Substitutions in an antibody Fv directed at cobalt-precorrin-2 C(20)-methyltransferase from Methanomicrobia

Target sequence: MLIGVGLGPGDPELLTLKAVNILKNSDKVYVPGNMAAKLVKPYATPEILDFPMLRDYDVLNEVWKKNADIIADEARNGTVVFGLIGDPNFFSTFTHLKRVMNKHYPDVETSTVPGISSITSFAARADAEVDTSFEVSDGSETKHKIRLKANRPRQLIEEFSEEGYTDFIFAERLFSDKEVIIKNREDIPEKGNYFSIVYAKKD

Starting Fv, with heavy and light chains each numbered sequentially: VH: EVQLVQSGGGLVKPGGSLRLSCAASGINIGYLQFSWVRQAPGKGLEWVSVIWPFDFSYYADSVKGRFTISRDNSKNTLYLQMNSLRAEDTAVYYCARFAFNPKGTFGFQYWGQGTLVTVSS VL: DIQMTQSPSSLSASVGDRVTITCRASQSIGNRLNWYQQKPGKAPKLLIYAASNLQSGVPSRFSGSGSETEFTLTISSLHPDDFATYYCQQYLRAYPYTFGQGTKVEIK

The predicted pose of the binder on its target:
Amino acid sequence: MLIGVGLGPGDPELLTLKAVNILKNSDKVYVPGNMAAKLVKPYATPEILDFPMLRDYDVLNEVWKKNADIIADEARNGTVVFGLIGDPNFFSTFTHLKRVMNKHYPDVETSTVPGISSITSFAARADAEVDTSFEVSDGSETKHKIRLKANRPRQLIEEFSEEGYTDFIFAERLFSDKEVIIKNREDIPEKGNYFSIVYAKKD
Amino acid sequence: EVQLVQSGGGLVKPGGSLRLSCAASGINIGYLQFSWVRQAPGKGLEWVSVIWPFDFSYYADSVKGRFTISRDNSKNTLYLQMNSLRAEDTAVYYCARFAFNPKGTFGFQYWGQGTLVTVSS
Amino acid sequence: DIQMTQSPSSLSASVGDRVTITCRASQSIGNRLNWYQQKPGKAPKLLIYAASNLQSGVPSRFSGSGSETEFTLTISSLHPDDFATYYCQQYLRAYPYTFGQGTKVEIK
């Protein structure tokens, strides 16, 4: 199994308890660089796997395939952690590693564990209050939506479909004993509660 | 010192149910893979099931749909729930840890002592 | 599934003999092969991992060789403690892990 573990923004006190427990109790820990390695070292012995920032996609994909080959042999038989700054699901090198793993090594399970992202870390550090809808962007075209308090998830999906969104996830009460995650559009309920979220993606 | 201490075997009728337990010490089971491996009397070893972090699990075809592997992290204990038992399920059942250590081990390094399950009328 | 076939199924030998056990995989597995020793009433014990590496605490009279589809466990000089059943196991694929049928080494 390969687990992408978010290490938070760089402060050792902003590691989650779950991240620390996984780091201490896994078979192998990889990190992409020295900053992540420093956060891991109190709990495990990390090995650095470099993911260079290259313009040439063919060279970049070849490097990532080589790193995936190293990880796959180990993750087929043990619990392998890839520790990253921030969160593994937001603007993260782990997202591409996961795609390469799923394509070439579908027999290896992959999962992620959240960490404190730069988005929420910025707001805390800069004392920025966000109490309405807001936007996070890297300057590219918006292709993702996360709608909180999704009381009418099927209505939202219809509205998002008219805007060109094609892939949807419904989630309710995440990280509780009543957690629901539905990825099949046909199974998504007509009504959700206050803790309901709809995710939408377009190509 | 990693130790795996098993319990819960015995005699059960065909179609019955039994739950095996494997209590671990010296290792935290929550984020590691663990397997059940069985051995019928006078026969070889057969892998039965594996559990991974986040409760991903896989089963041998011979037990799929009848057996369920699980764990309780608060008790550091692994379980095998066996339902719809058949005579061919008669075996010694081992819980086992497939250890991966880049410094010297890739395999079932740690085994429980084994638990006999007998399925007969 | 990857099938593992051991040869011989049993053998008789004397203390001091050189013993050789072979294991064949139904497809190439690289070096992803383990050897276990099992005594009656006991759990298996890992001897060799990755085809040729001795597990910590295993006597140097045990050695493993081979790759791809053909593998050998050798006991250079048999000791009284070595009378047991030996199993090979592949770990190229975890679902399922598969074992050879075993080789029983008996006192002559």

All structures and effects described here came from computational prediction, and none was confirmed by experiment.

(1) Following heavy Y31E and heavy P53Y, predicted binding to the target was sharply reduced. In the parent, Y31 of CDR-H1 lay against target helix residues N21, I22 and N25 and made a backbone hydrogen bond to target T79, while P53 of CDR-H2 rested on target M1 and I3. The variant could not be docked reliably. Charge near target I22 or added bulk at heavy 53 may have been responsible, and the starting design remained the parent.

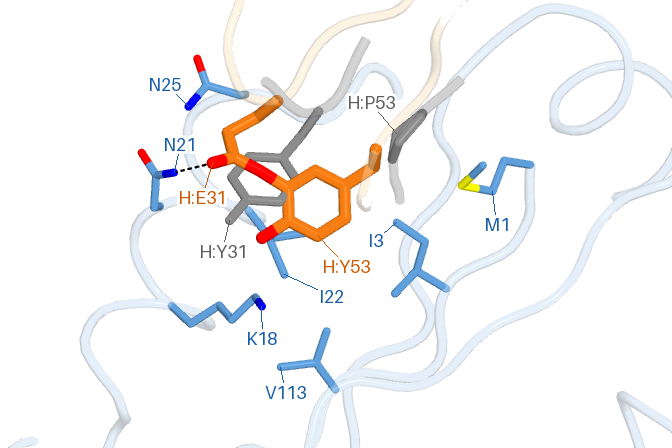
Heavy Y31E and P53Y near target M1, I3, N21, I22 and N25, with old side chains in gray, new ones in orange and target residues in blue. Throughout, dashed lines are the polar contacts of just the one model drawn; some don't hold up in repeat predictions, and the text doesn't count them.

(2) With heavy N28T and light A94S, predicted binding improved. In CDR-H1, T28 kept the packing of N28 against target N25 and added a hydrogen bond to it. In CDR-L3, A94 had only grazed target R76, whereas S94 hydrogen-bonded to its backbone. Small hydroxyl side chains plausibly suited these polar partners, although their contributions were not separated. Both were carried forward.

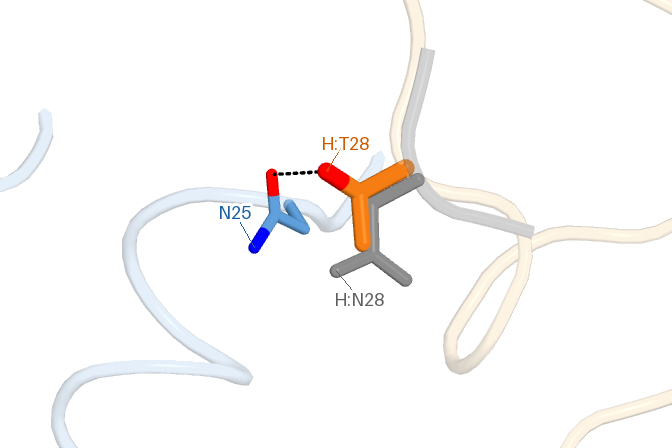
Heavy N28T beside target N25.

(3) Heavy P53I amounted to a large loss in predicted binding. Proline had fitted against target M1 and I3, but isoleucine left no dependable model of the complex. Hydrophobicity alone thus seemed insufficient, and the compact ring or its restraint on the CDR-H2 backbone probably mattered. Proline was retained.

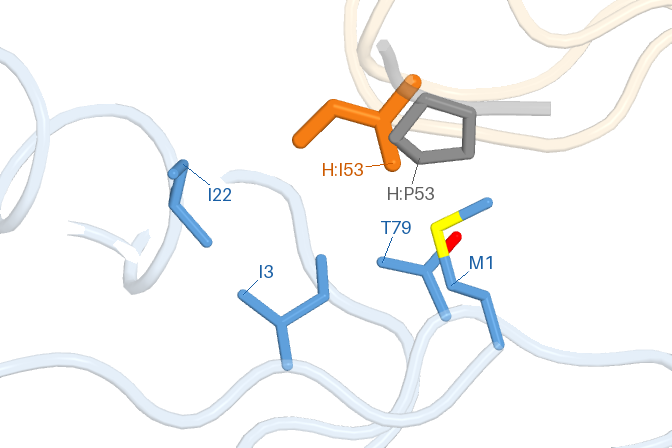
Heavy P53I with target M1, I3, I22 and T79.

(4) After light Y91W, predicted binding was weaker. Y91 of CDR-L3 had both packed against target N77 and hydrogen-bonded to it through the backbone. Tryptophan preserved only the bond, suggesting that the larger ring fitted less well. A new contact between heavy Y31 and target K18 did not compensate, and the parent was kept.

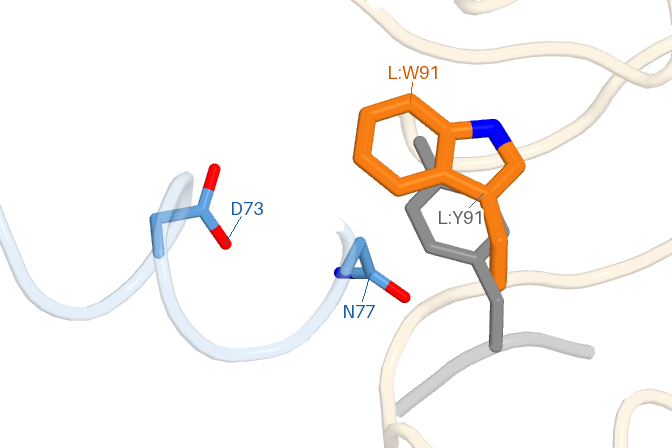
Light Y91W near target D73 and N77.

(5) In the case of light Y91N, predicted binding suffered. The backbone bond to target N77 again survived without the packing. Elsewhere, heavy F106 gained contact with target D27, and heavy T28 lost its hydrogen bond to target N25. Since both a larger and a smaller residue fell short, the particular shape of tyrosine appeared to matter, and it stayed.

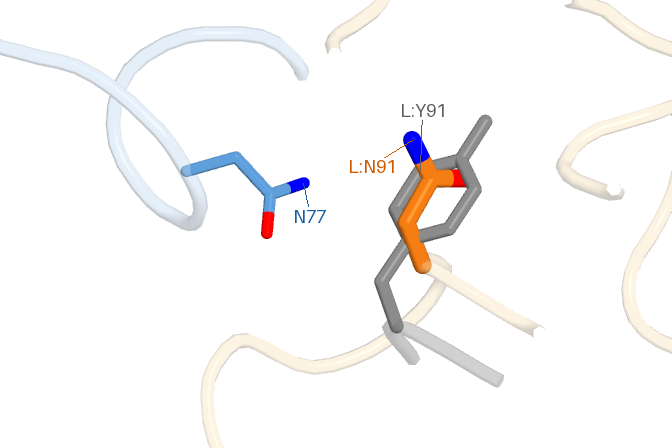
Light Y91N beside target N77.

(6) Heavy R97N with light Y91Q represented a major setback for predicted binding. R97 of CDR-H3 had formed a salt bridge with target loop residue D27, which neutral asparagine could not reproduce, and glutamine removed the ring that lay on target N77. No reliable pose emerged, and the damage could not be apportioned. Neither substitution was kept.

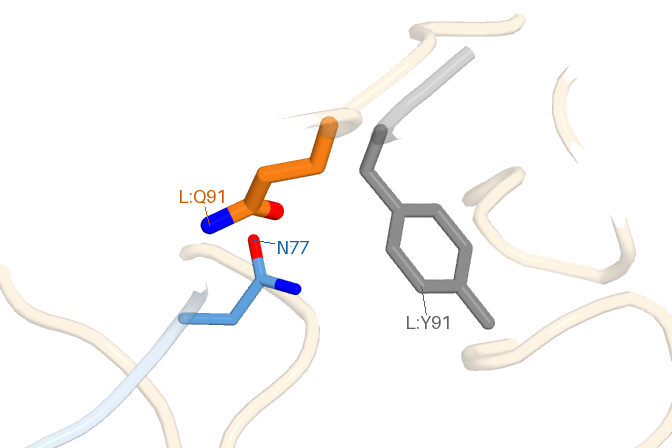
Light Y91Q beside target N77.

(7) Following heavy F106R, predicted binding was enhanced. In CDR-H3, phenylalanine had packed against target E74, whereas arginine formed a salt bridge with the adjacent D73. A cation probably suited this acidic stretch of helix better. Other contacts also shifted: heavy F100 moved from target K28 to G78, heavy L32 left target N25, light R93 gained a backbone hydrogen bond with target N77, and light S94 settled against target R76. This variant became the parent.

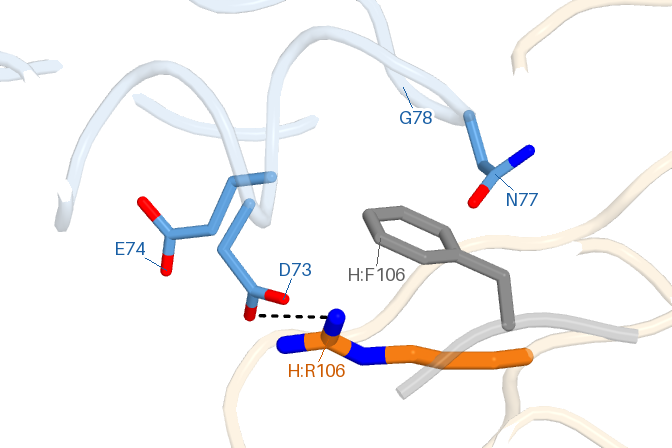
Heavy F106R with target D73, E74, N77 and G78.

(8) With heavy Y31V and heavy F54N, predicted binding deteriorated greatly. Valine kept the backbone bond to target T79 and the contact with target I22, but touched target N25 in place of N21. F54 of CDR-H2 had covered target strand residues M1, I3, S111 and V113, whereas asparagine offered only a hydrogen bond to S111. Uncovering this largely hydrophobic patch was a likely cost, though valine may have shared the blame. The parent was unchanged.

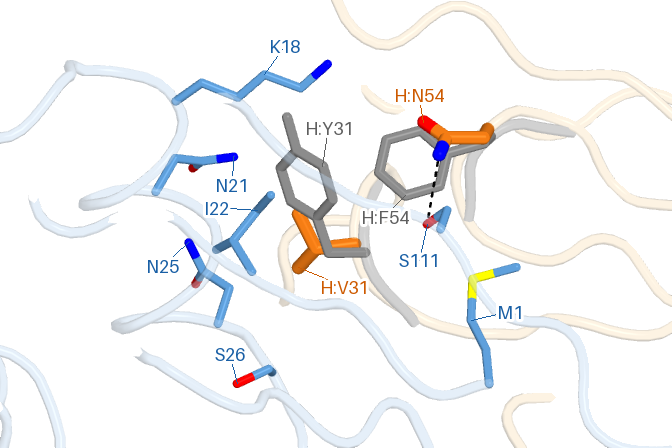
Heavy Y31V and F54N near target M1, N21, I22, N25 and S111.

(9) Heavy Y31D with heavy F54I was a severe loss for predicted binding. The variant had no trustworthy pose. Aspartate introduced charge where tyrosine had met target N21 and I22, and isoleucine, although nonpolar, lacked the broad ring that had spanned the target strands. Either could have been disruptive, and both were discarded.

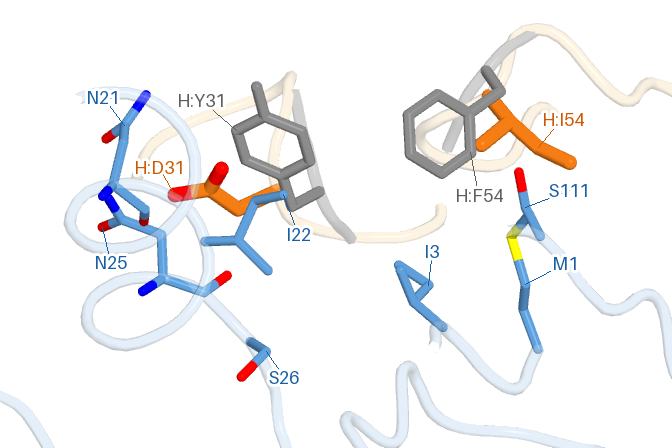
Heavy F54I and Y31D, laid onto the parent's pose, near target M1, I3, N21, I22 and S111.

(10) After heavy W52Q and light R93D, predicted binding fell steeply. W52 of CDR-H2 had packed across target M1, R76, N77 and G78. R93 of CDR-L3 had a backbone bond with target N77 and a salt bridge with target D107, despite lying near the like-charged target R76. The variant could not be placed with confidence, perhaps because the broad indole was gone or because aspartate would repel D107. The parent was retained.

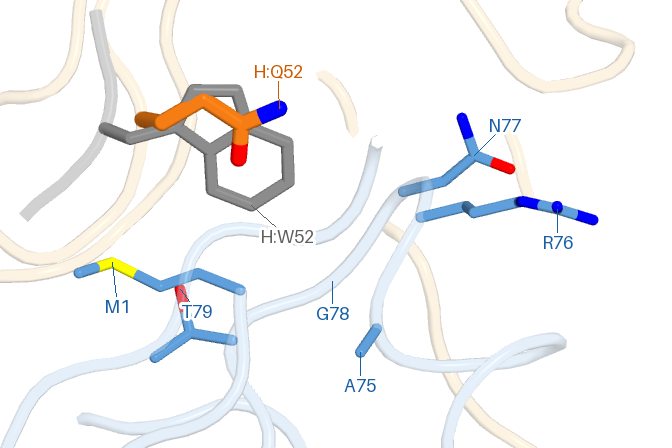
Heavy W52Q, laid onto the parent's pose, with target M1, R76, N77 and G78.

(11) As for heavy Y31N with light Y91L, predicted binding declined markedly. The pair removed the tyrosine rings resting on target N21 and I22 and on target N77, respectively, and no credible complex was obtained. This agreed with the earlier results at light 91 but did not isolate heavy 31. Both tyrosines stayed.

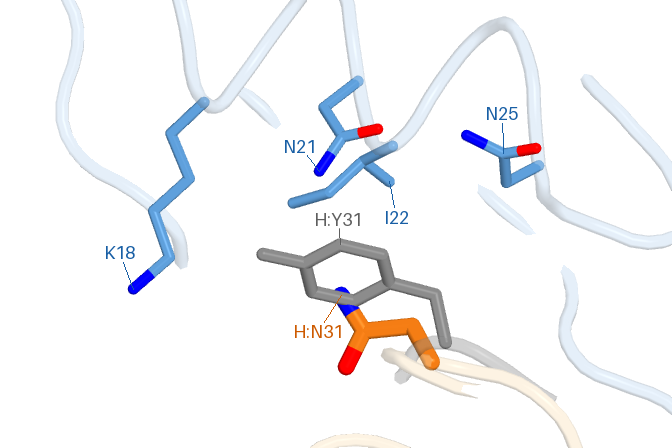
Heavy Y31N, laid onto the parent's pose, beside target K18, N21, I22 and N25.

(12) Light R93K was essentially neutral for predicted binding. Lysine held no stable target contact, giving up the links to target D107 and N77. The salt bridge from heavy R106 to target D73 and the packing of light S94 on target R76 also disappeared. Relief of repulsion from R76 may have offset these losses, but the contacts did not fully explain the result, and neither salt bridge appeared indispensable. Arginine was kept.

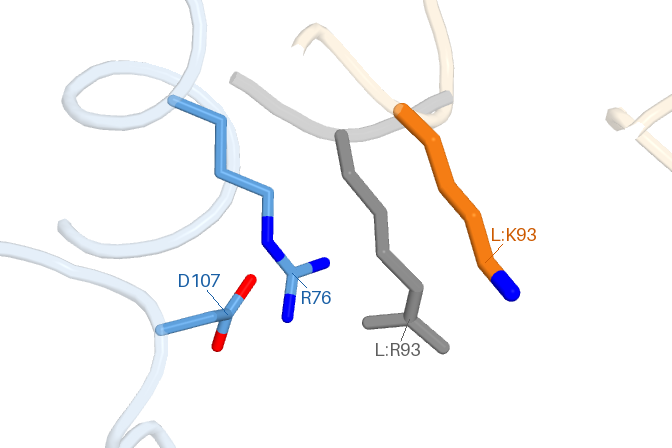
Light R93K near target R76 and D107.

(13) Following heavy G30E and heavy F56K, predicted binding was strengthened. Position 30 in CDR-H1 made no lasting target contact as either residue. In CDR-H2, F56 had packed against target M1 and E109; lysine still lay on M1 and formed a salt bridge with E109, while heavy Y58 stopped packing on that glutamate. Lysine's aliphatic stem and charged tip plausibly suited this mixed surface, but an indirect effect of E30 could not be excluded. Both entered the parent.

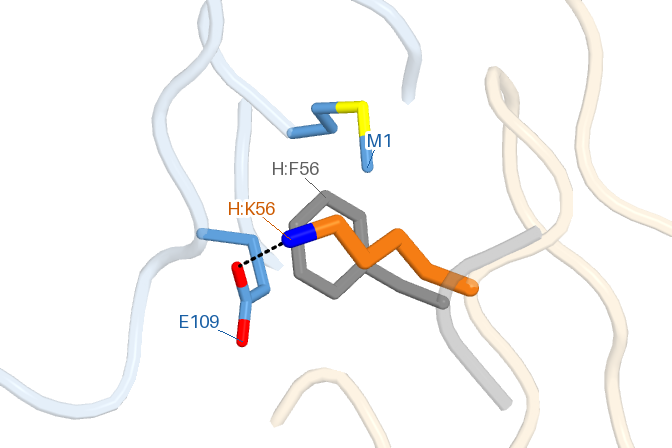
Heavy F56K with target M1 and E109.

(14) With heavy Y31S and light Y97F, predicted binding worsened. Serine kept the backbone bond to target T79 but exchanged target N21 and I22 for N25. In CDR-L3, phenylalanine lacked the hydroxyl with which Y97 had bonded to target N77, and light R93 and S94 lost backbone bonds with target N77 and R76, respectively. New contacts from heavy W52 to target T79 and from heavy K56 to the target T110 backbone did not make up the difference. Lost helix packing or a loosened polar network could each account for this, and the pair was dropped.

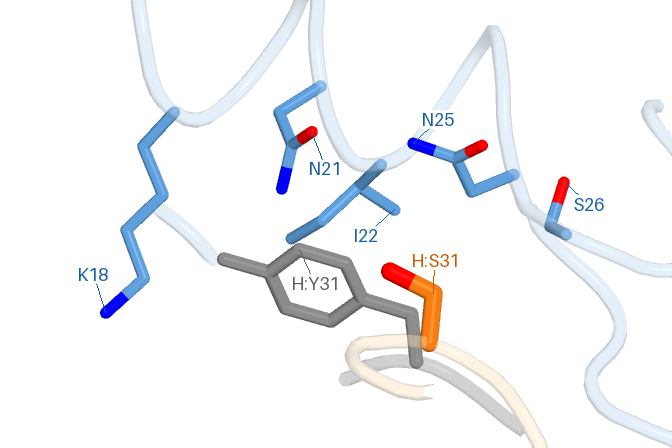
Heavy Y31S beside target K18, N21, I22, N25 and S26.

(15) Heavy K56L with heavy F100L made little difference to predicted binding. L56 packed on target M1 and E109 without a salt bridge. In CDR-H3, L100 kept the contact of F100 with target E74 but traded target G78 for D27, and light Y91 lost its backbone bond to target N77. Unless the substitutions offset one another, the charge at heavy 56 was dispensable, leaving the source of the gain in variant 13 uncertain. The parent stood.

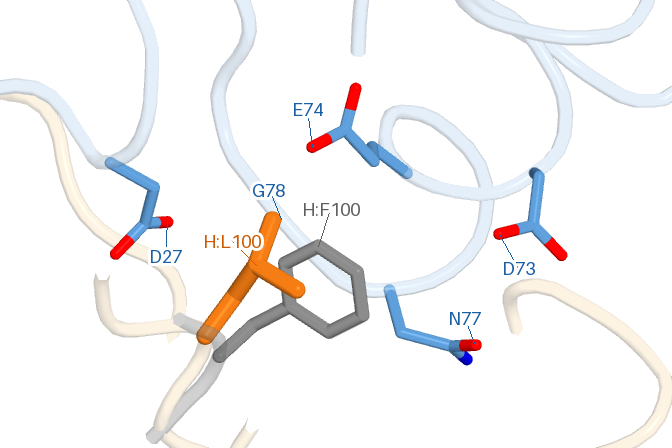
Heavy F100L with target D27, D73, E74, N77 and G78.

(16) After heavy F100M, predicted binding was about the same. Methionine maintained the packing on target E74 and G78 and also reached target D27, while heavy R106 gained contact with target E74. A flexible nonpolar chain evidently could stand in for the ring, but offered no clear advantage, so phenylalanine remained.

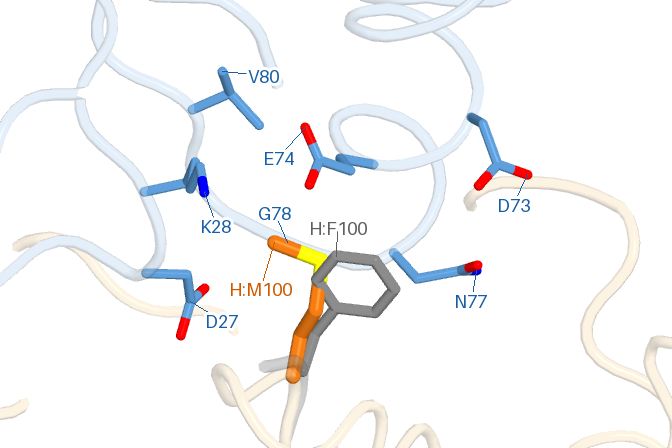
Heavy F100M with target D27, K28, E74 and G78.

The best design overall was variant 13, which carried heavy N28T, G30E, F56K and F106R together with light A94S. Its interface was modelled with confidence, and its predicted binding was far better than that of the starting design.

Final sequence: VH: EVQLVQSGGGLVKPGGSLRLSCAASGITIEYLQFSWVRQAPGKGLEWVSVIWPFDKSYYADSVKGRFTISRDNSKNTLYLQMNSLRAEDTAVYYCARFAFNPKGTRGFQYWGQGTLVTVSS VL: DIQMTQSPSSLSASVGDRVTITCRASQSIGNRLNWYQQKPGKAPKLLIYAASNLQSGVPSRFSGSGSETEFTLTISSLHPDDFATYYCQQYLRSYPYTFGQGTKVEIK

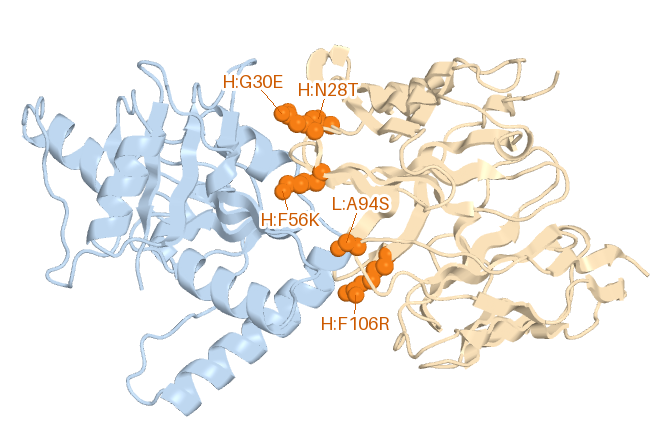
The whole final complex, with the target in pale blue, the binder in pale orange and side chains that differ from the start as orange spheres.

Taken together, the predictions favored a binder that covered the target's M1, I3 and V113 patch and enclosed target N77. Proline at heavy 53 and tyrosine at light 91 had the most direct support, since every single substitution at these positions lowered predicted binding. Heavy Y31 on the target helix, heavy W52 and F54 over the patch and its surroundings, heavy R97 at target D27 and the light Y97 hydroxyl at target N77 also appeared worth preserving, although each was changed only alongside another residue.

Around this core, the predictions favored arginine at heavy 106 near target D73 and, as a pair, small hydroxyl residues at heavy 28 and light 94. Lysine at heavy 56 near target E109 was favored in combination with heavy E30. There was more latitude at heavy 100, where methionine served as well as phenylalanine, at light 93, where lysine was tolerated, and apparently at heavy 56, where leucine was accepted alongside heavy L100. The changes to avoid were replacing the fitted proline or trading the core aromatic rings for smaller or polar side chains, even where a backbone hydrogen bond survived.